Engineer: The target is a C2 domain-containing protein from Bilateria.

Target sequence: MGDICFSLRYVPTTGKLTVNILEAKNLKKMDVGGLSDPYVKLSLMLGGKRIKKKKTTIKKCTLNPYYNESFAFEIPFEHIQKVTLIVTVVDYDRIGTSEAIGRVVLGCSAQGAGLRHWSDMLANPRRPIAQWHTLQEMPEKG

Starting nanobody, numbered sequentially: QVQLVESGGGLVQAGGSLRLSCAASGSLASFNFMGWYRQAPGKQRELVAAIILLVATDYADSVKGRFTLSRDNAKNTVYLQMNSLKPEDTAVYYCNVQNSPDYWGQGTQVTVSS

Predicted structure:
């Protein structure tokens, strides 16, 4: 599916979460067309509901996009254990339906690398913590 | 069930010191996420000091270098040492422990006279 690198920085006393989407690499080719125009979508979830969404620019014709784009969210300290951040790489399609290539789920309720990265962020207040993630499969439509 | 009791507030002159205590009743096996908040009249509540994952601390820029968190696990108590107090520090101070559910103390008044 590919890999993505981003940093997380949280300042508990202001509630500022900063996500810097650095780059992705080895993105999976989609079967049709053979071209990928990836962008990254950030979805902040609370109580099962998406409360914020942010997107990078679209990088054309690449499986190894470089972004270096930063995004800020306001998450009070009392909510930081309850939110989930979903980082999704999407292949943009101007005419048809854009398709997700894969995602990373972060938060205190996440598993594996997503939990570790979130925990490292929390244990290092005010410091950006960068990590590579392997993209995971999207859940199927129910 | 956990109950939090704050103490140590009061009236102090600017430049003085106070130590706030937050004592927990019951078994508080983990102070993984706890904080001291303050609320002055007409202002929103703000987090001034936090303990994160038992090891990390963070302070609001307005109190950094003047306020120090500590804890005594044997007494189930967390302290906020407040030095070089300013009139701007006047507020009701609350301790909070994030759990399921979250626990809040009743608040203790700190008044700093000029």

Analyst: All structures and binding effects here come from computation, not measurement.

Engineer: What would you expect T57→R + D102→G to do to binding? The binder's T57 in CDR2 grazes target P125, and D102 in CDR3 forms a salt bridge with target K82.

Analyst: Probably weaken it. The candidate has no reliable pose, so either the lost charge pair or the bulky arginine could be responsible. The starting design remains the template, our best so far.

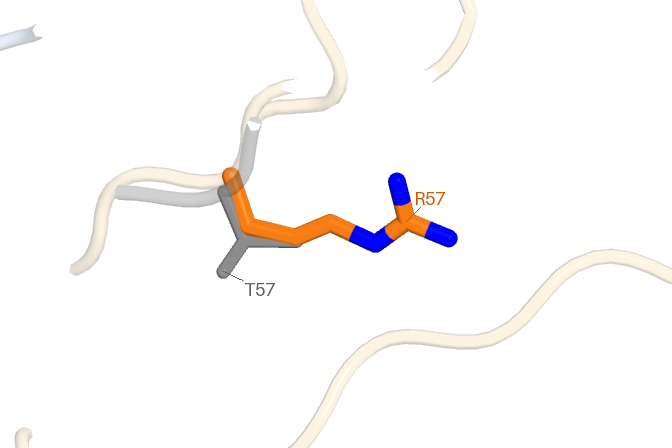
T57→R, with no target residue near enough to draw; close-ups show old side chains gray, new ones orange and target residues blue. The close-ups each come from a single predicted structure, whose polar contacts are dashed; some don't hold up in repeat predictions, and the text doesn't count them.

Engineer: Can I order F33→L + D58→W without losing binding? F33 in CDR1 rests against target F77, Q81 and L122. D58 in CDR2 contacts target P12 and P125, hydrogen-bonds to T13 and pairs with R126.

Analyst: No, predicted binding drops sharply, and no convincing pose emerges. Tryptophan cannot supply aspartate's charge, and leucine offers less surface than phenylalanine; both may matter.

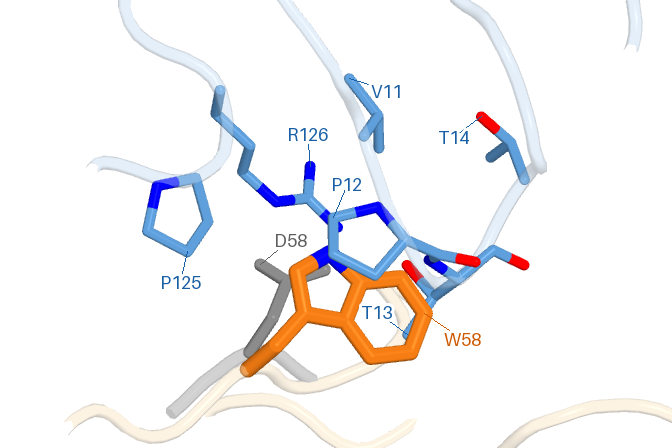
D58→W overlaid on the template's pose, near target P12, T13, P125 and R126.

Engineer: Does D58→G + Y59→W enhance binding? Both CDR2 residues engage target R126, D58 by charge and Y59 by a backbone hydrogen bond.

Analyst: No, it reduces predicted binding and leaves the pose uncertain. Tryptophan could keep a backbone bond, so I suspect the missing carboxylate more.

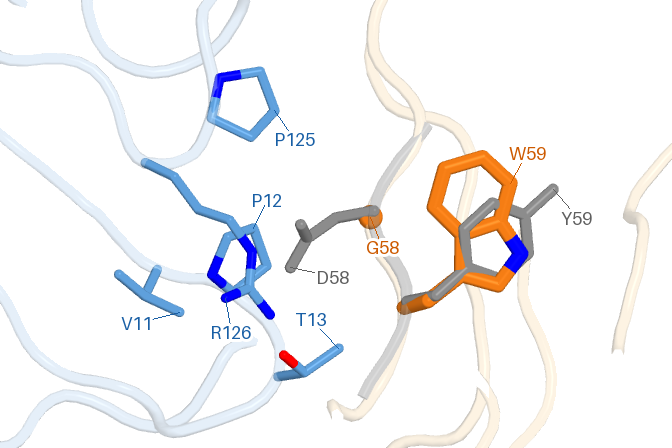
D58→G + Y59→W overlaid on the template's pose, near target P12, T13 and R126.

Engineer: Is F33→P + I52→L an upgrade? F33 and CDR2's I52 both touch target F77 and L122, and I52 also reaches P12 and P125.

Analyst: No, a large predicted downgrade, without a dependable pose. Proline removes the aromatic ring and constrains the backbone, making it the likelier cause.

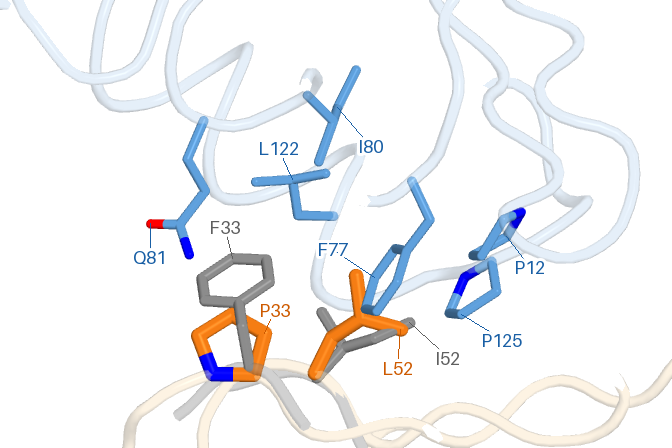
F33→P + I52→L beside target P12, F77, Q81 and L122.

Engineer: What do you expect from I52→L + D102→A? I52 lies on that hydrophobic patch, and D102 pairs with target K82.

Analyst: Probably much stronger binding, so this becomes the template. L52 keeps target P12, F77 and L122 but leaves P125, while A102 has no stable contact. Binder L53 gains target S119. Binder Q98 gains E78 and trades its hydrogen bonds to F77 and Q81 for one from its own backbone to Q81. D58 loses its bond to T13's backbone. Leucine's branching may fit better, or CDR3 may settle differently; neither mutation is tested alone.

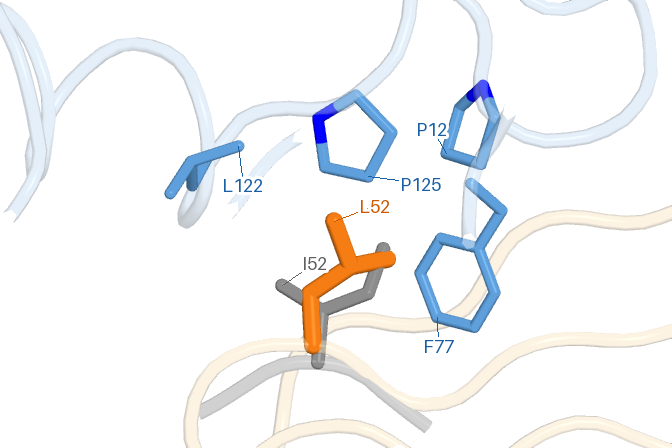
I52→L beside target P12, F77, L122 and P125.

Engineer: Can I safely order A50→V + D58→G? A50 in CDR2 sits against target F77, and D58 still bonds to target T13 and R126.

Analyst: No, binding likely falls steeply, and the model finds no trustworthy pose. Valine may crowd F77, while glycine again removes the carboxylate.

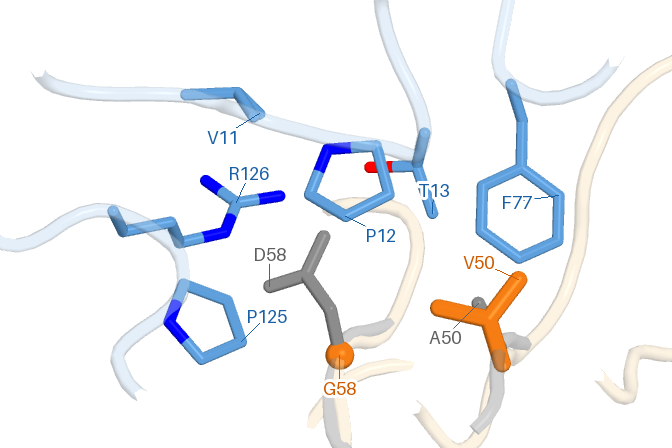
A50→V + D58→G overlaid on the template's pose, near target T13, F77 and R126.

Engineer: Does I51→M + Y59→L enhance binding? I51 in CDR2 only brushes target F77, and Y59's backbone bonds to target R126.

Analyst: Yes, it enhances predicted binding, and both mutations join the template. M51 and L59 keep the same contacts. Binder D58 regains its packing and backbone bond with target T13, while L53 leaves target S119. The benefit may be indirect, through a better-seated CDR2.

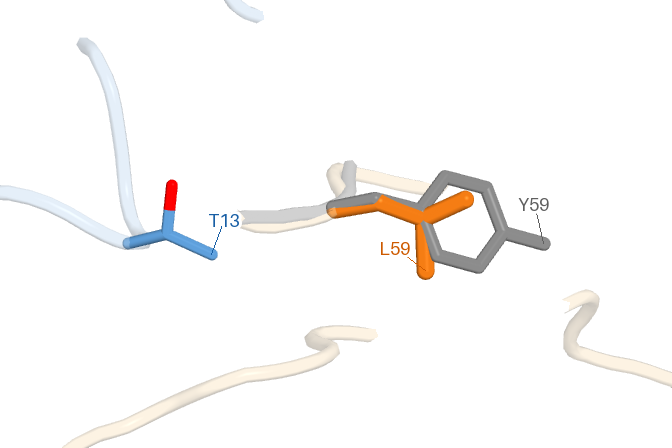
Y59→L beside target T13.

Engineer: Is F33→P + L59→E an upgrade? F33 covers target F77, Q81 and L122, and L59 holds the backbone bond to target R126.

Analyst: No, the prediction is a major downgrade. E59 keeps that bond but gains no salt bridge. P33 loses L122, and binder Q98 loses its F77 contact and its bond to Q81. Removing the ring plausibly loosens the neighboring packing too.

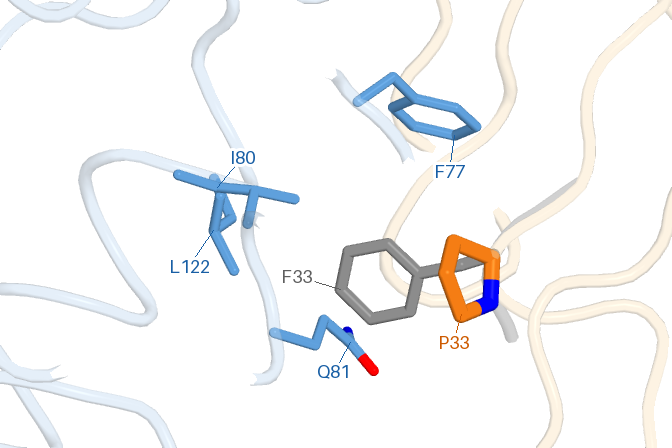
F33→P beside target F77, I80, Q81 and L122.

Engineer: What should G35→S + L59→P do? G35 in CDR1 just skims target F77, and L59 bonds to target R126.

Analyst: Probably weaken binding greatly, with no clear pose. Serine may lack room, or proline may distort the backbone beside D58.

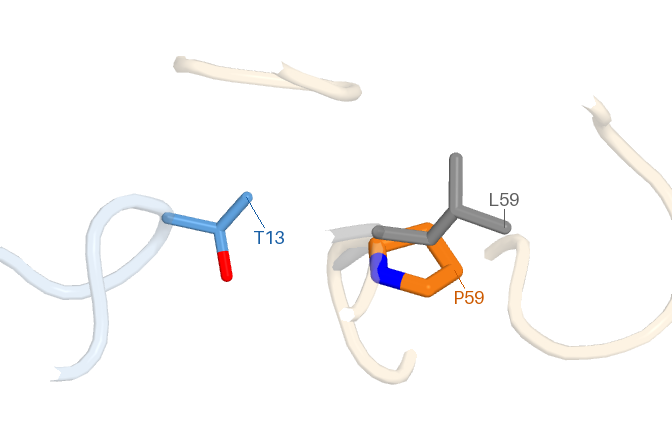
L59→P overlaid on the template's pose, near target T13.

Engineer: Can I order L52→W + T57→I without worry? L52 nestles among target P12, F77 and L122, while T57 grazes target P125.

Analyst: No, binding likely drops a long way, and the pose is unresolved. Tryptophan may be too large for that space, though isoleucine could contribute.

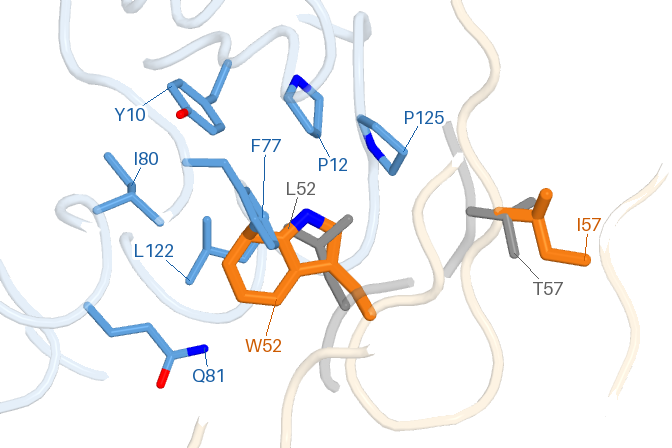
L52→W + T57→I near target P12, F77, L122 and P125.

Engineer: Does L52→V + Q98→G enhance binding? L52 fills the same space, and Q98 in CDR3 lies against target F77 and E78, its backbone bonding to Q81.

Analyst: No, it greatly reduces predicted binding. V52 no longer reaches target P12, G98 makes no lasting contact, and binder A60 leaves target T13. Shortening both side chains probably leaves the interface underpacked.

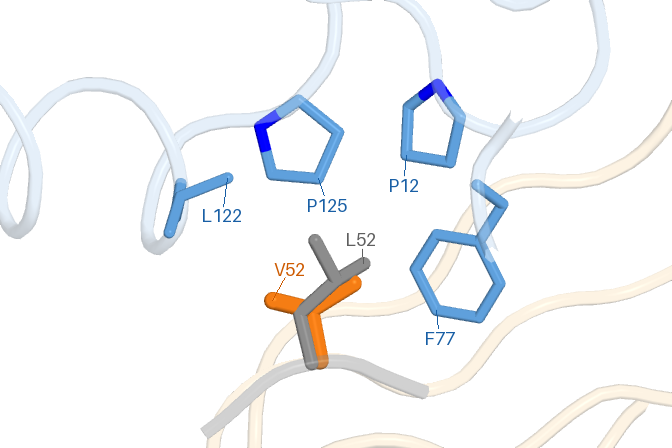
L52→V beside target P12, F77, L122 and P125.

Engineer: Is L52→I + L59→Y an upgrade? It restores the starting residues where the leucines meet the target's hydrophobic patch and R126.

Analyst: No, a predicted downgrade. The contacts are unchanged, so they don't explain it. The result favors the leucines as a pair without separating them.

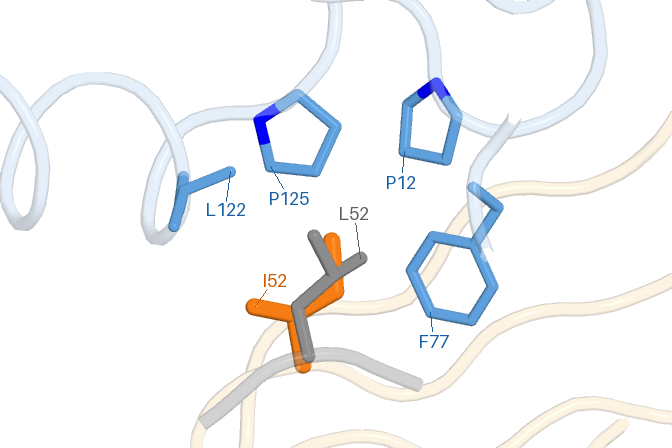
L52→I beside target P12, F77, L122 and P125.

Engineer: What would you expect of D58→N + L59→Y? D58 engages target T13 and R126, and L59's backbone also bonds to R126.

Analyst: Probably far weaker binding, with no credible pose. Asparagine is about aspartate's size but neutral. Y59 allows a pose in other candidates, so the negative charge at 58 appears important.

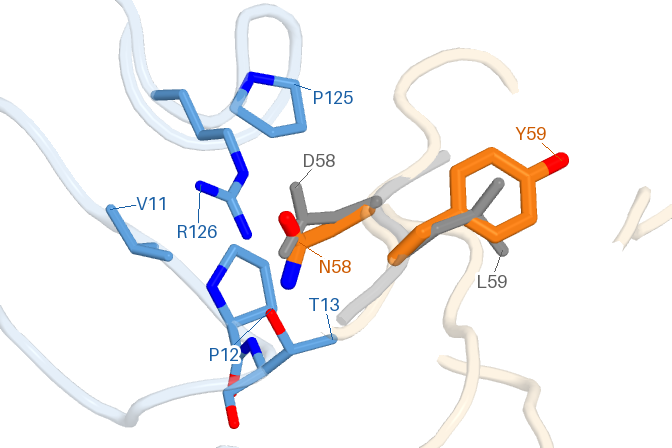
D58→N + L59→Y overlaid on the template's pose, near target P12, T13 and R126.

Engineer: Can I order L59→T + Q98→R and keep binding? L59 bonds to target R126, and Q98 meets target F77, E78 and Q81.

Analyst: No, expected binding falls heavily. T59 keeps its bond, but R98 only skims Q81 and forms no salt bridge with E78. Binder N99 instead touches E78 and bonds to F77's backbone. Arginine may fit poorly and shift CDR3.

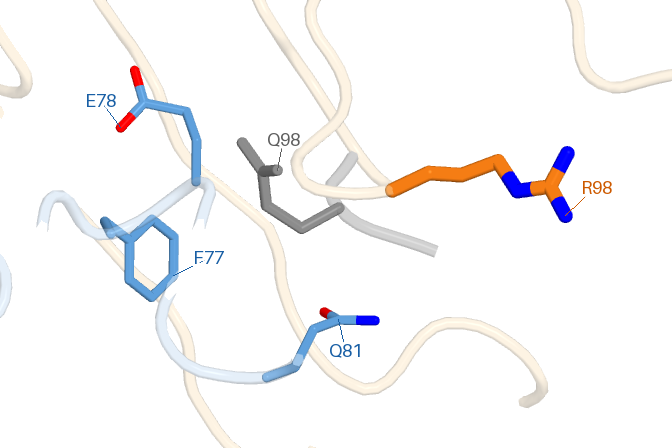
Q98→R beside target F77, E78 and Q81.

Engineer: Does G35→R + D58→R enhance binding? G35 is at the edge of target F77, and D58 pairs with target R126.

Analyst: No, modelled binding is much reduced, and no firm pose appears. R58 would probably repel R126, and R35 adds bulk where there may be little room.

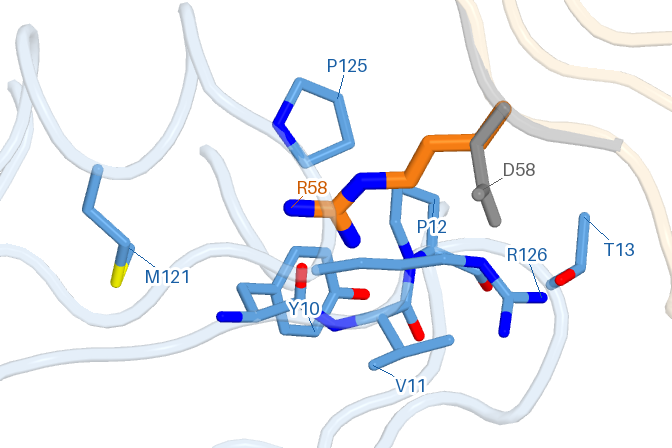
D58→R overlaid on the template's pose, near target P12, T13, P125 and R126.

Engineer: Is F33→V + L53→T an upgrade? F33 touches target F77, Q81 and L122, and L53 in CDR2 touches target L122 and A123.

Analyst: No, a steep predicted downgrade. Both new residues lose L122, suggesting that it needs larger hydrophobic partners. Binder A56 also leaves target P125, and D58 loses its hydrogen bonds to T13. Q98's regained bond to F77's backbone does not compensate.

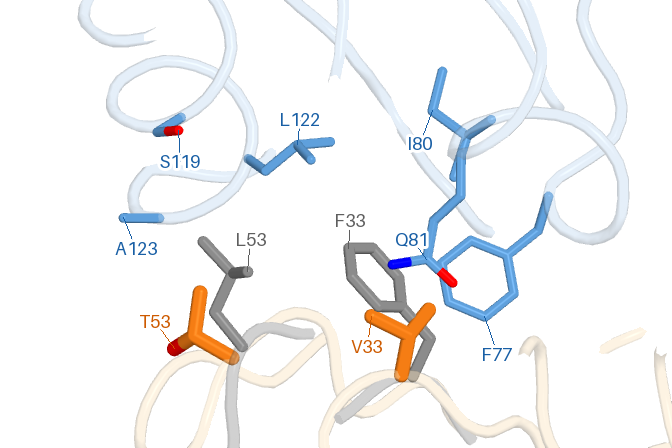
F33→V + L53→T beside target F77, Q81, L122 and A123.

Engineer: Which design is best overall?

Analyst: The template carrying I51→M + I52→L + Y59→L + D102→A. It is predicted to bind far better than the start, with moderate confidence in its interface.

Final sequence: QVQLVESGGGLVQAGGSLRLSCAASGSLASFNFMGWYRQAPGKQRELVAAMLLLVATDLADSVKGRFTLSRDNAKNTVYLQMNSLKPEDTAVYYCNVQNSPAYWGQGTQVTVSS

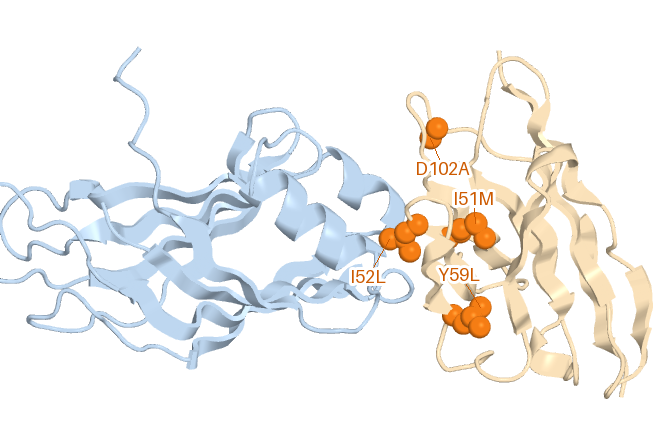
The final complex, with the target pale blue, the binder pale orange and the changed side chains as orange spheres.

Engineer: What does this target want from a binder?

Analyst: The predictions favor close hydrophobic cover of target P12, F77 and L122, using an aromatic F33, leucines at 52 and 53, and small residues at 35 and 50. They favor a negative D58 facing target T13 and R126, with R126 also held by L59's backbone and framework D61. Glutamine suits 98, against target F77, E78 and Q81, while framework Y37 bonds to E78. The salt bridge to target K82 appears dispensable.

They disfavor removing D58's charge, shrinking the side chains around target L122, tryptophan or valine at 52, glycine or arginine at 98, and proline at 33 or 59. All mutations come in pairs, so these preferences are inferences, best supported at 33 and 58, where every candidate with a replacement fares worse.